Engineer: A phenylalanine sits between two nearby arginines in one loop of our site, on a phage tail protein from Gammaproteobacteria.

The target is MTRGTDLTADIKANLELINPAAGYYTDLKGVFELRAAKDNQPMPFALLAWQDDATEKRGLRDAQRLRSYAVQGVFPSEAALADLEKFHFDVLRALGYGARVFGRPINAVIVGDSAEIEPAIDGSTKTTITITLEARYTEAYA

The starting antibody Fv is VH: EVQLQQSGAELVKPGASVKISCKASGYTFTDPAMNWVKQSRGKSLEWIGYISPDNGNTNYNQRFKGKATLTVDKSSSTAYIQLNSLTSEDSAVYYCARIGIYDGELQAYWGQGTSVTVSS VL: DIVMTQTTSSLSASLGDRVTISCRASQDKALAVNWYQQKPDGTVKLLLYYNNNLASGVPSRFSGSGSGTDYSLTISNLEPEDIATYYCQQLRSSSLTFGGGTKLEIK

Predicted starting complex, target first:
């Protein structure tokens, strides 16, 4: 497997720790890559993808890469702002942001993050928060 | 000081219901969920489900749907489990447990357990 | 559901020994595993969380490791207070299953 593929799997595994029995706030019902959630998937759930992956530094047989992951929390339209804020907190904690690595280390450094809330509009049944995470990792090509 | 005090032992007949309480003190009760765990005599622990005290939302292990009902009373900082249609297979010790991340560490506190004996 | 199996149900060891308690998952997934100690009086406490993080107040003679399907708890320099039953719990599956437990006795 590639190091980029392993990185995605490790990020997904750590996000799957997000539930109250494991000490998190959000009762996250599942984590799905791209749009792999079923139409009737219980909420809240998360979608994981990356939006951009670019070389920062090229070596002889490897490259240091910067990959922008998007973690999109999908909530009922009536979700409180506090619920989305708790999910934002849970995601950053699950990925080892700050001083402590929970569970599995990921083979990357999270060097930046941002978040945007898209509230429900015009009869939509969903409110979303998209958390963008910038991961620096090294890929080997030889 | 965090404490979870459970109600006392119950001796009940088959077909009856029982309600076990778990009174929390020493922390903000609306923190992360209250978990419930079953332990049959000489057997392993089984996770029953959890309830979030702030909104009452529950999540149950499939094996306990219809058997267990979790509730909370915020005013008394007390969580409850009700067990219905009791059989001898429900004889066990039942624990409440609070799990949360505080100061960058996972902390877990368990109640003392409540023995339920179902006897004809 | 992910089933957690502790194949050793009972283990005897001498004071000062190094003891390893095993827990095997039914699926090769990147699991997060907690370890609990249950004393003979029924008191339960967290020893290790997320595989290898020591819980507050737990002596450093306790350690954890594992990946894939194989997880373990190691007690170095066994002491009398370590008489207990030890349970693993997986945290990734929504069923949050426990292992069957390993009872540790001192010879």

Analyst: Every structure and binding effect here comes from computation rather than measurement. HC and LC mark the antibody's heavy and light chains, each numbered sequentially; residues without a chain label are the target's.

Engineer: Round one combines HC p.Ile101Glu with LC p.Tyr49Asp and LC p.Tyr50Trp. What happens?

Analyst: A large predicted loss. Initially, HC Ile101 in CDR-H3 lies against Gly23 and Tyr24. Framework LC Tyr49 and CDR-L2's LC Tyr50 both meet Phe102, and the latter hydrogen-bonds to Ala22's backbone. The variant has no reliable placement. Charges may suit these nonpolar contacts poorly, but no edit is isolated.

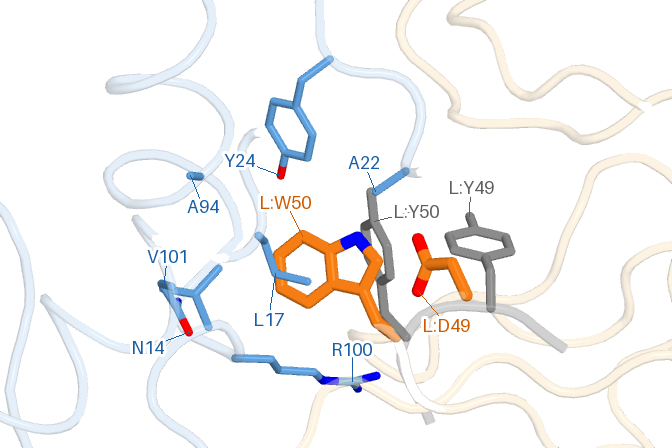
LC p.Tyr50Trp and LC p.Tyr49Asp, with old side chains gray, new ones orange, and target residues including Ala22 and Arg100 blue. Here and below, any dashes link polar atoms that lie close in one sampled model; the description keeps to bonds found in a majority of the models.

Engineer: What about HC p.Ala33Thr and HC p.Asn35Thr in CDR-H1?

Analyst: Essentially no predicted change, so the starting design remains the current lead. HC Thr33 keeps the Pro20 contact. HC Thr35 largely lets go of Ala21, which HC Ile99 picks up, perhaps compensating.

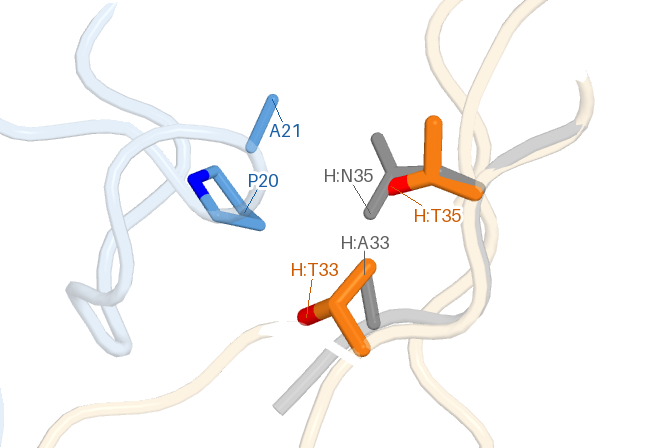
HC p.Ala33Thr and HC p.Asn35Thr beside Pro20 and Ala21.

Engineer: And HC p.Leu106Gly with LC p.Tyr50Gln?

Analyst: The prediction stays level, and neither is kept. HC residue 106 in CDR-H3 gives up faint contacts with Ala22 and Gly23, while LC Gln50 retains Phe102 but loses the Ala22 bond. The antibody also shifts, making this hard to interpret.

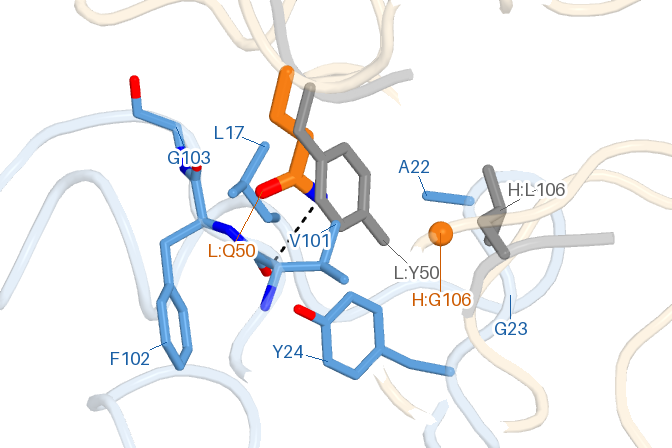
LC p.Tyr50Gln and HC p.Leu106Gly near Ala22, Gly23 and Phe102.

Engineer: How do HC p.Gln107Glu and LC p.Leu96Phe fare?

Analyst: They bring a predicted gain and both enter the current lead. In CDR-L3, leucine touches Ala21, whereas phenylalanine spans Asn19 too. HC residue 107 has no stable target contact in either form, so the broader ring is the likelier cause, though not a proven one.

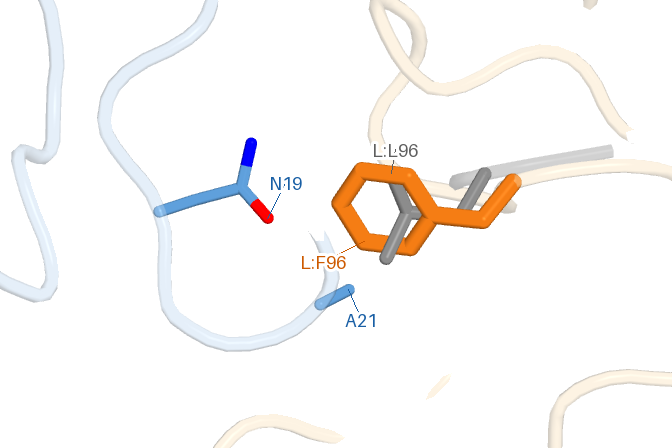
LC p.Leu96Phe beside Asn19 and Ala21.

Engineer: Next come LC p.Ala32Asp and LC p.Phe96Tyr.

Analyst: That pair gives a predicted loss. LC Asp32 in CDR-L1 keeps Leu17 and adds a salt bridge to Arg104, and LC Tyr96 adds a hydrogen bond to Asn19. However, LC Tyr49 loses Phe102 and its hydrogen bond to Arg100. The new polar groups may also cost more to strip of water than their bonds repay.

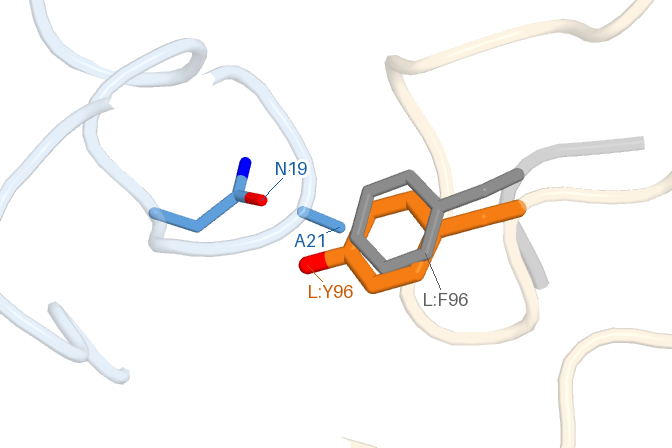
LC p.Phe96Tyr beside Asn19 and Ala21.

Engineer: What of HC p.Gly104Tyr, LC p.Tyr49Met and LC p.Tyr50Ser?

Analyst: The predicted loss is large. LC Met49 trades Arg100 and Phe102 for Ala22, and LC Ser50 only grazes Leu17 and Phe102, which tyrosine covers. In CDR-H3, HC Gly104's backbone bond to Arg93 disappears, as does HC Glu105's salt bridge to Arg100. Loosening so much around the Arg100 loop probably explains it.

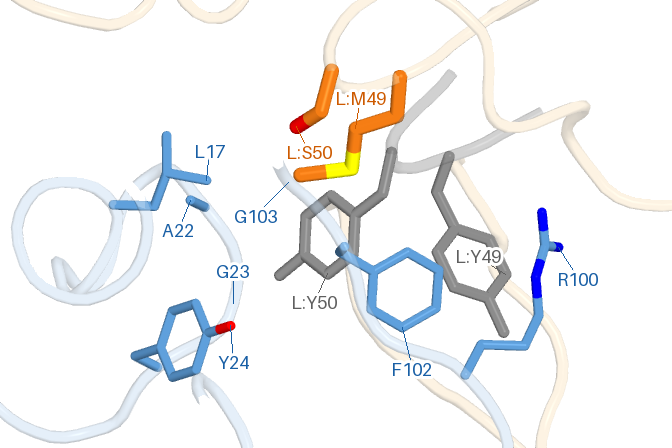
LC p.Tyr50Ser and LC p.Tyr49Met near Leu17, Arg100 and Phe102.

Engineer: And HC p.Ala33Leu, HC p.Ile99Met and HC p.Glu105Asp?

Analyst: Again a large predicted loss, with no dependable pose. In the current lead, HC Ala33 meets Pro20, HC Ile99 skims that loop, and HC Glu105 pairs with Arg100. Leucine might crowd the proline, or the shorter aspartate might fall short, but no new contacts can settle that.

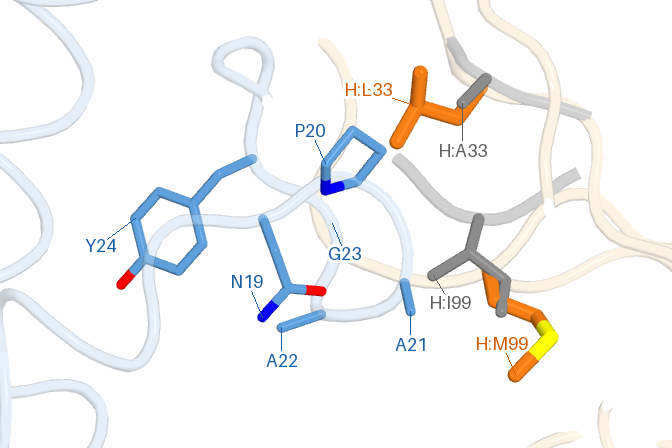
HC p.Ala33Leu and HC p.Ile99Met overlaid on the earlier pose, near Pro20 and Ala21.

Engineer: What does HC p.Ile99Val do alone?

Analyst: Predicted binding holds steady, and the edit is set aside. Both side chains only brush Pro20, Ala21 and Gly23 from CDR-H3, with valine also grazing Ala22. Elsewhere, HC Asp54's salt bridge to Lys86 drops out at no evident cost.

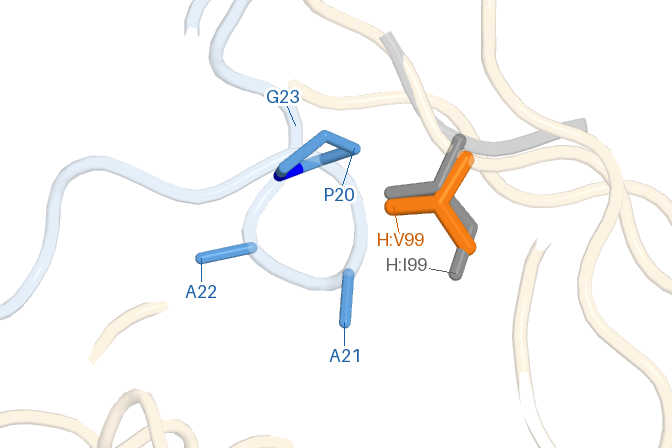
HC p.Ile99Val beside Pro20 through Gly23.

Engineer: And HC p.Tyr50Phe in CDR-H2?

Analyst: Neutral in the prediction, so tyrosine stays. The ring still rests on Pro20, Ala21 and Asp27, losing the hydrogen bond to Asp27. That suggests the hydroxyl is dispensable.

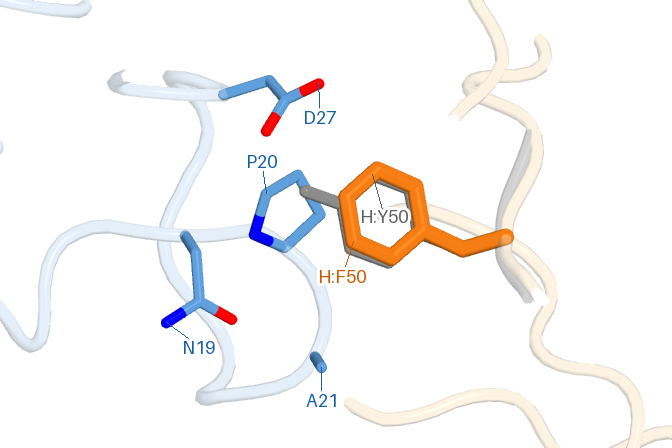
HC p.Tyr50Phe near Pro20, Ala21 and Asp27.

Engineer: How about HC p.Tyr50Ile?

Analyst: This one is a large predicted loss. Without tyrosine's ring against Pro20 and Ala21, the antibody cannot be placed confidently. Aromatic faces often stack well on proline, which a branched side chain may be unable to imitate.

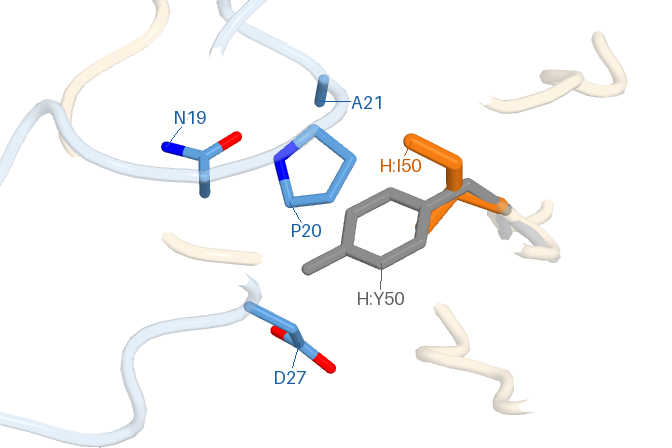
HC p.Tyr50Ile overlaid on the earlier pose, near Pro20, Ala21 and Asp27.

Engineer: The next round has HC p.Ile101Leu, LC p.Asn53Lys and LC p.Phe96Leu.

Analyst: A large predicted loss follows. HC Leu101 preserves the Gly23 and Arg93 contacts, but LC Leu96 gives up Asn19. In CDR-L2, LC Asn53 rests against Arg100, whereas lysine merely grazes Val101. Arg100 also loses its bonds to HC Glu105 and LC Tyr49. Lysine may repel the arginine, though the edits aren't separated.

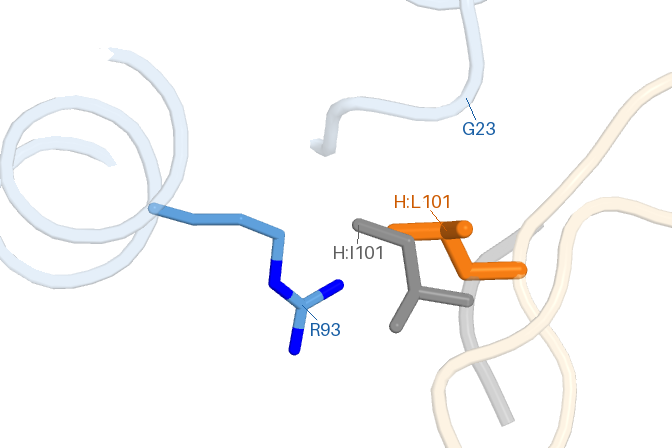
HC p.Ile101Leu beside Gly23 and Arg93.

Engineer: What happens with HC p.Asp54Tyr in CDR-H2?

Analyst: No appreciable predicted change, and aspartate stays. Its salt bridge to Lys86 gives way to glancing contacts with Ala80, Ala82 and Asp83, again suggesting that this bridge contributes little.

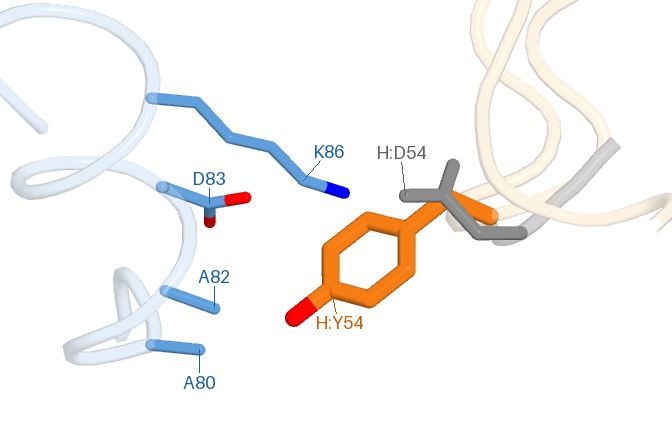
HC p.Asp54Tyr near Ala80, Ala82, Asp83 and Lys86.

Engineer: And HC p.Tyr50Leu?

Analyst: It produces a large predicted loss. No trustworthy pose replaces tyrosine's contacts with Pro20, Ala21 and Asp27. Since phenylalanine is tolerated and both branched residues fail, the position seems to need a ring beyond mere hydrophobicity.

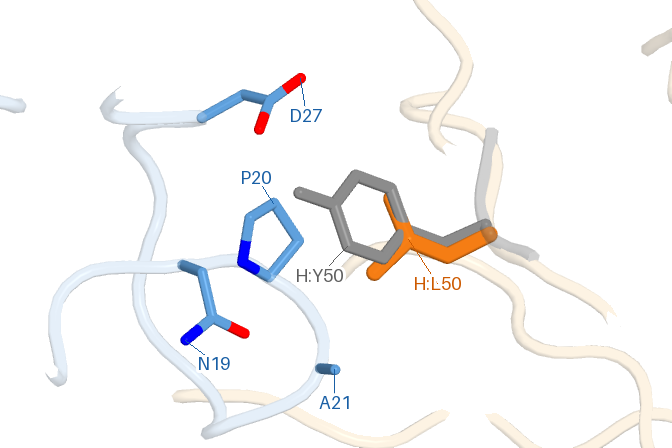
HC p.Tyr50Leu overlaid on the earlier pose, near Pro20, Ala21 and Asp27.

Engineer: What about HC p.Ile99Val, HC p.Ile101Phe and LC p.Ala30Leu?

Analyst: A predicted gain, and all three join the current lead. HC Phe101 adds Tyr24 to isoleucine's Gly23 and Arg93 contacts. In CDR-L1, LC Leu30 meets Phe102 where alanine meets Arg104, although LC Tyr49 loses its Phe102 contact and Arg100 bond. HC Val99 still touches lightly and is neutral alone, so the two larger side chains plausibly supply the benefit.

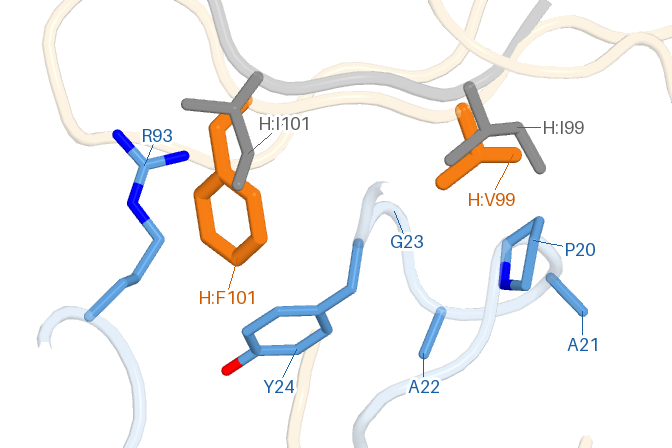
HC p.Ile101Phe and HC p.Ile99Val near Gly23, Tyr24 and Arg93.

Engineer: Now take HC p.Tyr50Ile, HC p.Val99Ile and LC p.Leu91Phe.

Analyst: Together they make a large predicted loss. HC Ile50 still meets Pro20 and Ala21 but loses Asp27, while HC Ile99 remains a faint contact. LC Phe91 in CDR-L3 reaches Leu17 but lacks leucine's backbone bond to Asn19. Removing the HC Tyr50 ring is the main suspect, given that edit's earlier result.

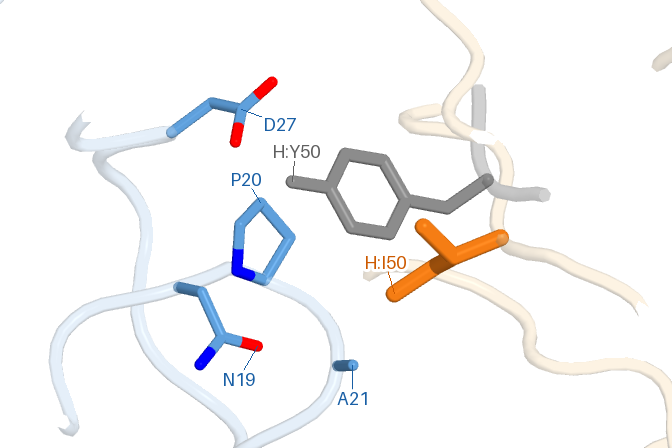
HC p.Tyr50Ile near Pro20, Ala21 and Asp27.

Engineer: And LC p.Leu91Phe by itself?

Analyst: Alone it yields a predicted gain and is kept. The backbone bond to Asn19 goes, but packing extends from Ala22 to Leu17 and Asn19. Elsewhere, HC Asn35 bonds to Ala21's backbone and LC Leu30 reaches Asp10 and Ala13. The ring probably fills this space better, a benefit apparently masked in the previous round.

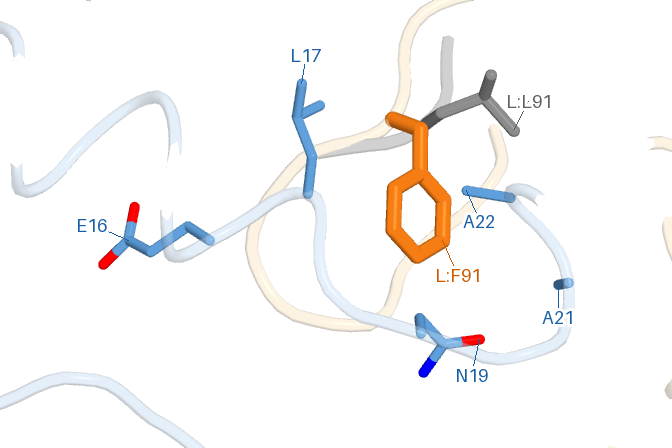
LC p.Leu91Phe near Leu17, Asn19 and Ala22.

Engineer: Which design is best overall?

Analyst: That one, with a large predicted gain over the start and a confidently modelled interface. It carries HC p.Ile99Val, HC p.Ile101Phe, HC p.Gln107Glu, LC p.Ala30Leu, LC p.Leu91Phe and LC p.Leu96Phe.

Its sequence is VH: EVQLQQSGAELVKPGASVKISCKASGYTFTDPAMNWVKQSRGKSLEWIGYISPDNGNTNYNQRFKGKATLTVDKSSSTAYIQLNSLTSEDSAVYYCARVGFYDGELEAYWGQGTSVTVSS VL: DIVMTQTTSSLSASLGDRVTISCRASQDKLLAVNWYQQKPDGTVKLLLYYNNNLASGVPSRFSGSGSGTDYSLTISNLEPEDIATYYCQQFRSSSFTFGGGTKLEIK

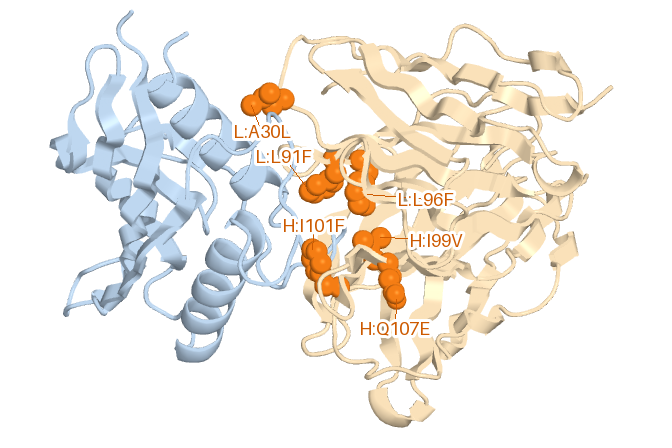
The whole final complex, with the target pale blue, the antibody pale orange, and side chains that differ from the start as orange spheres.

Engineer: So what does this target want from a binder?

Analyst: The predictions favor aromatic rings around the stretch from Leu17 to Asp27. The clearest cases are tyrosine or phenylalanine at HC 50, against Pro20, and phenylalanine at LC 91. Phenylalanines at LC 96 and HC 101 and leucine at LC 30 are also favored, though only within combined edits. Around Arg100 and Phe102, the favored designs keep HC Glu105, LC Asn53 and the tyrosines at LC 49 and 50.

Extra polar bonds do not guarantee a predicted gain, and the Lys86 bridge and Asp27 hydrogen bond look optional. The predictions argue most directly against leucine or isoleucine at HC 50 and, more tentatively, against acids at nonpolar contacts or a positive charge beside Arg100.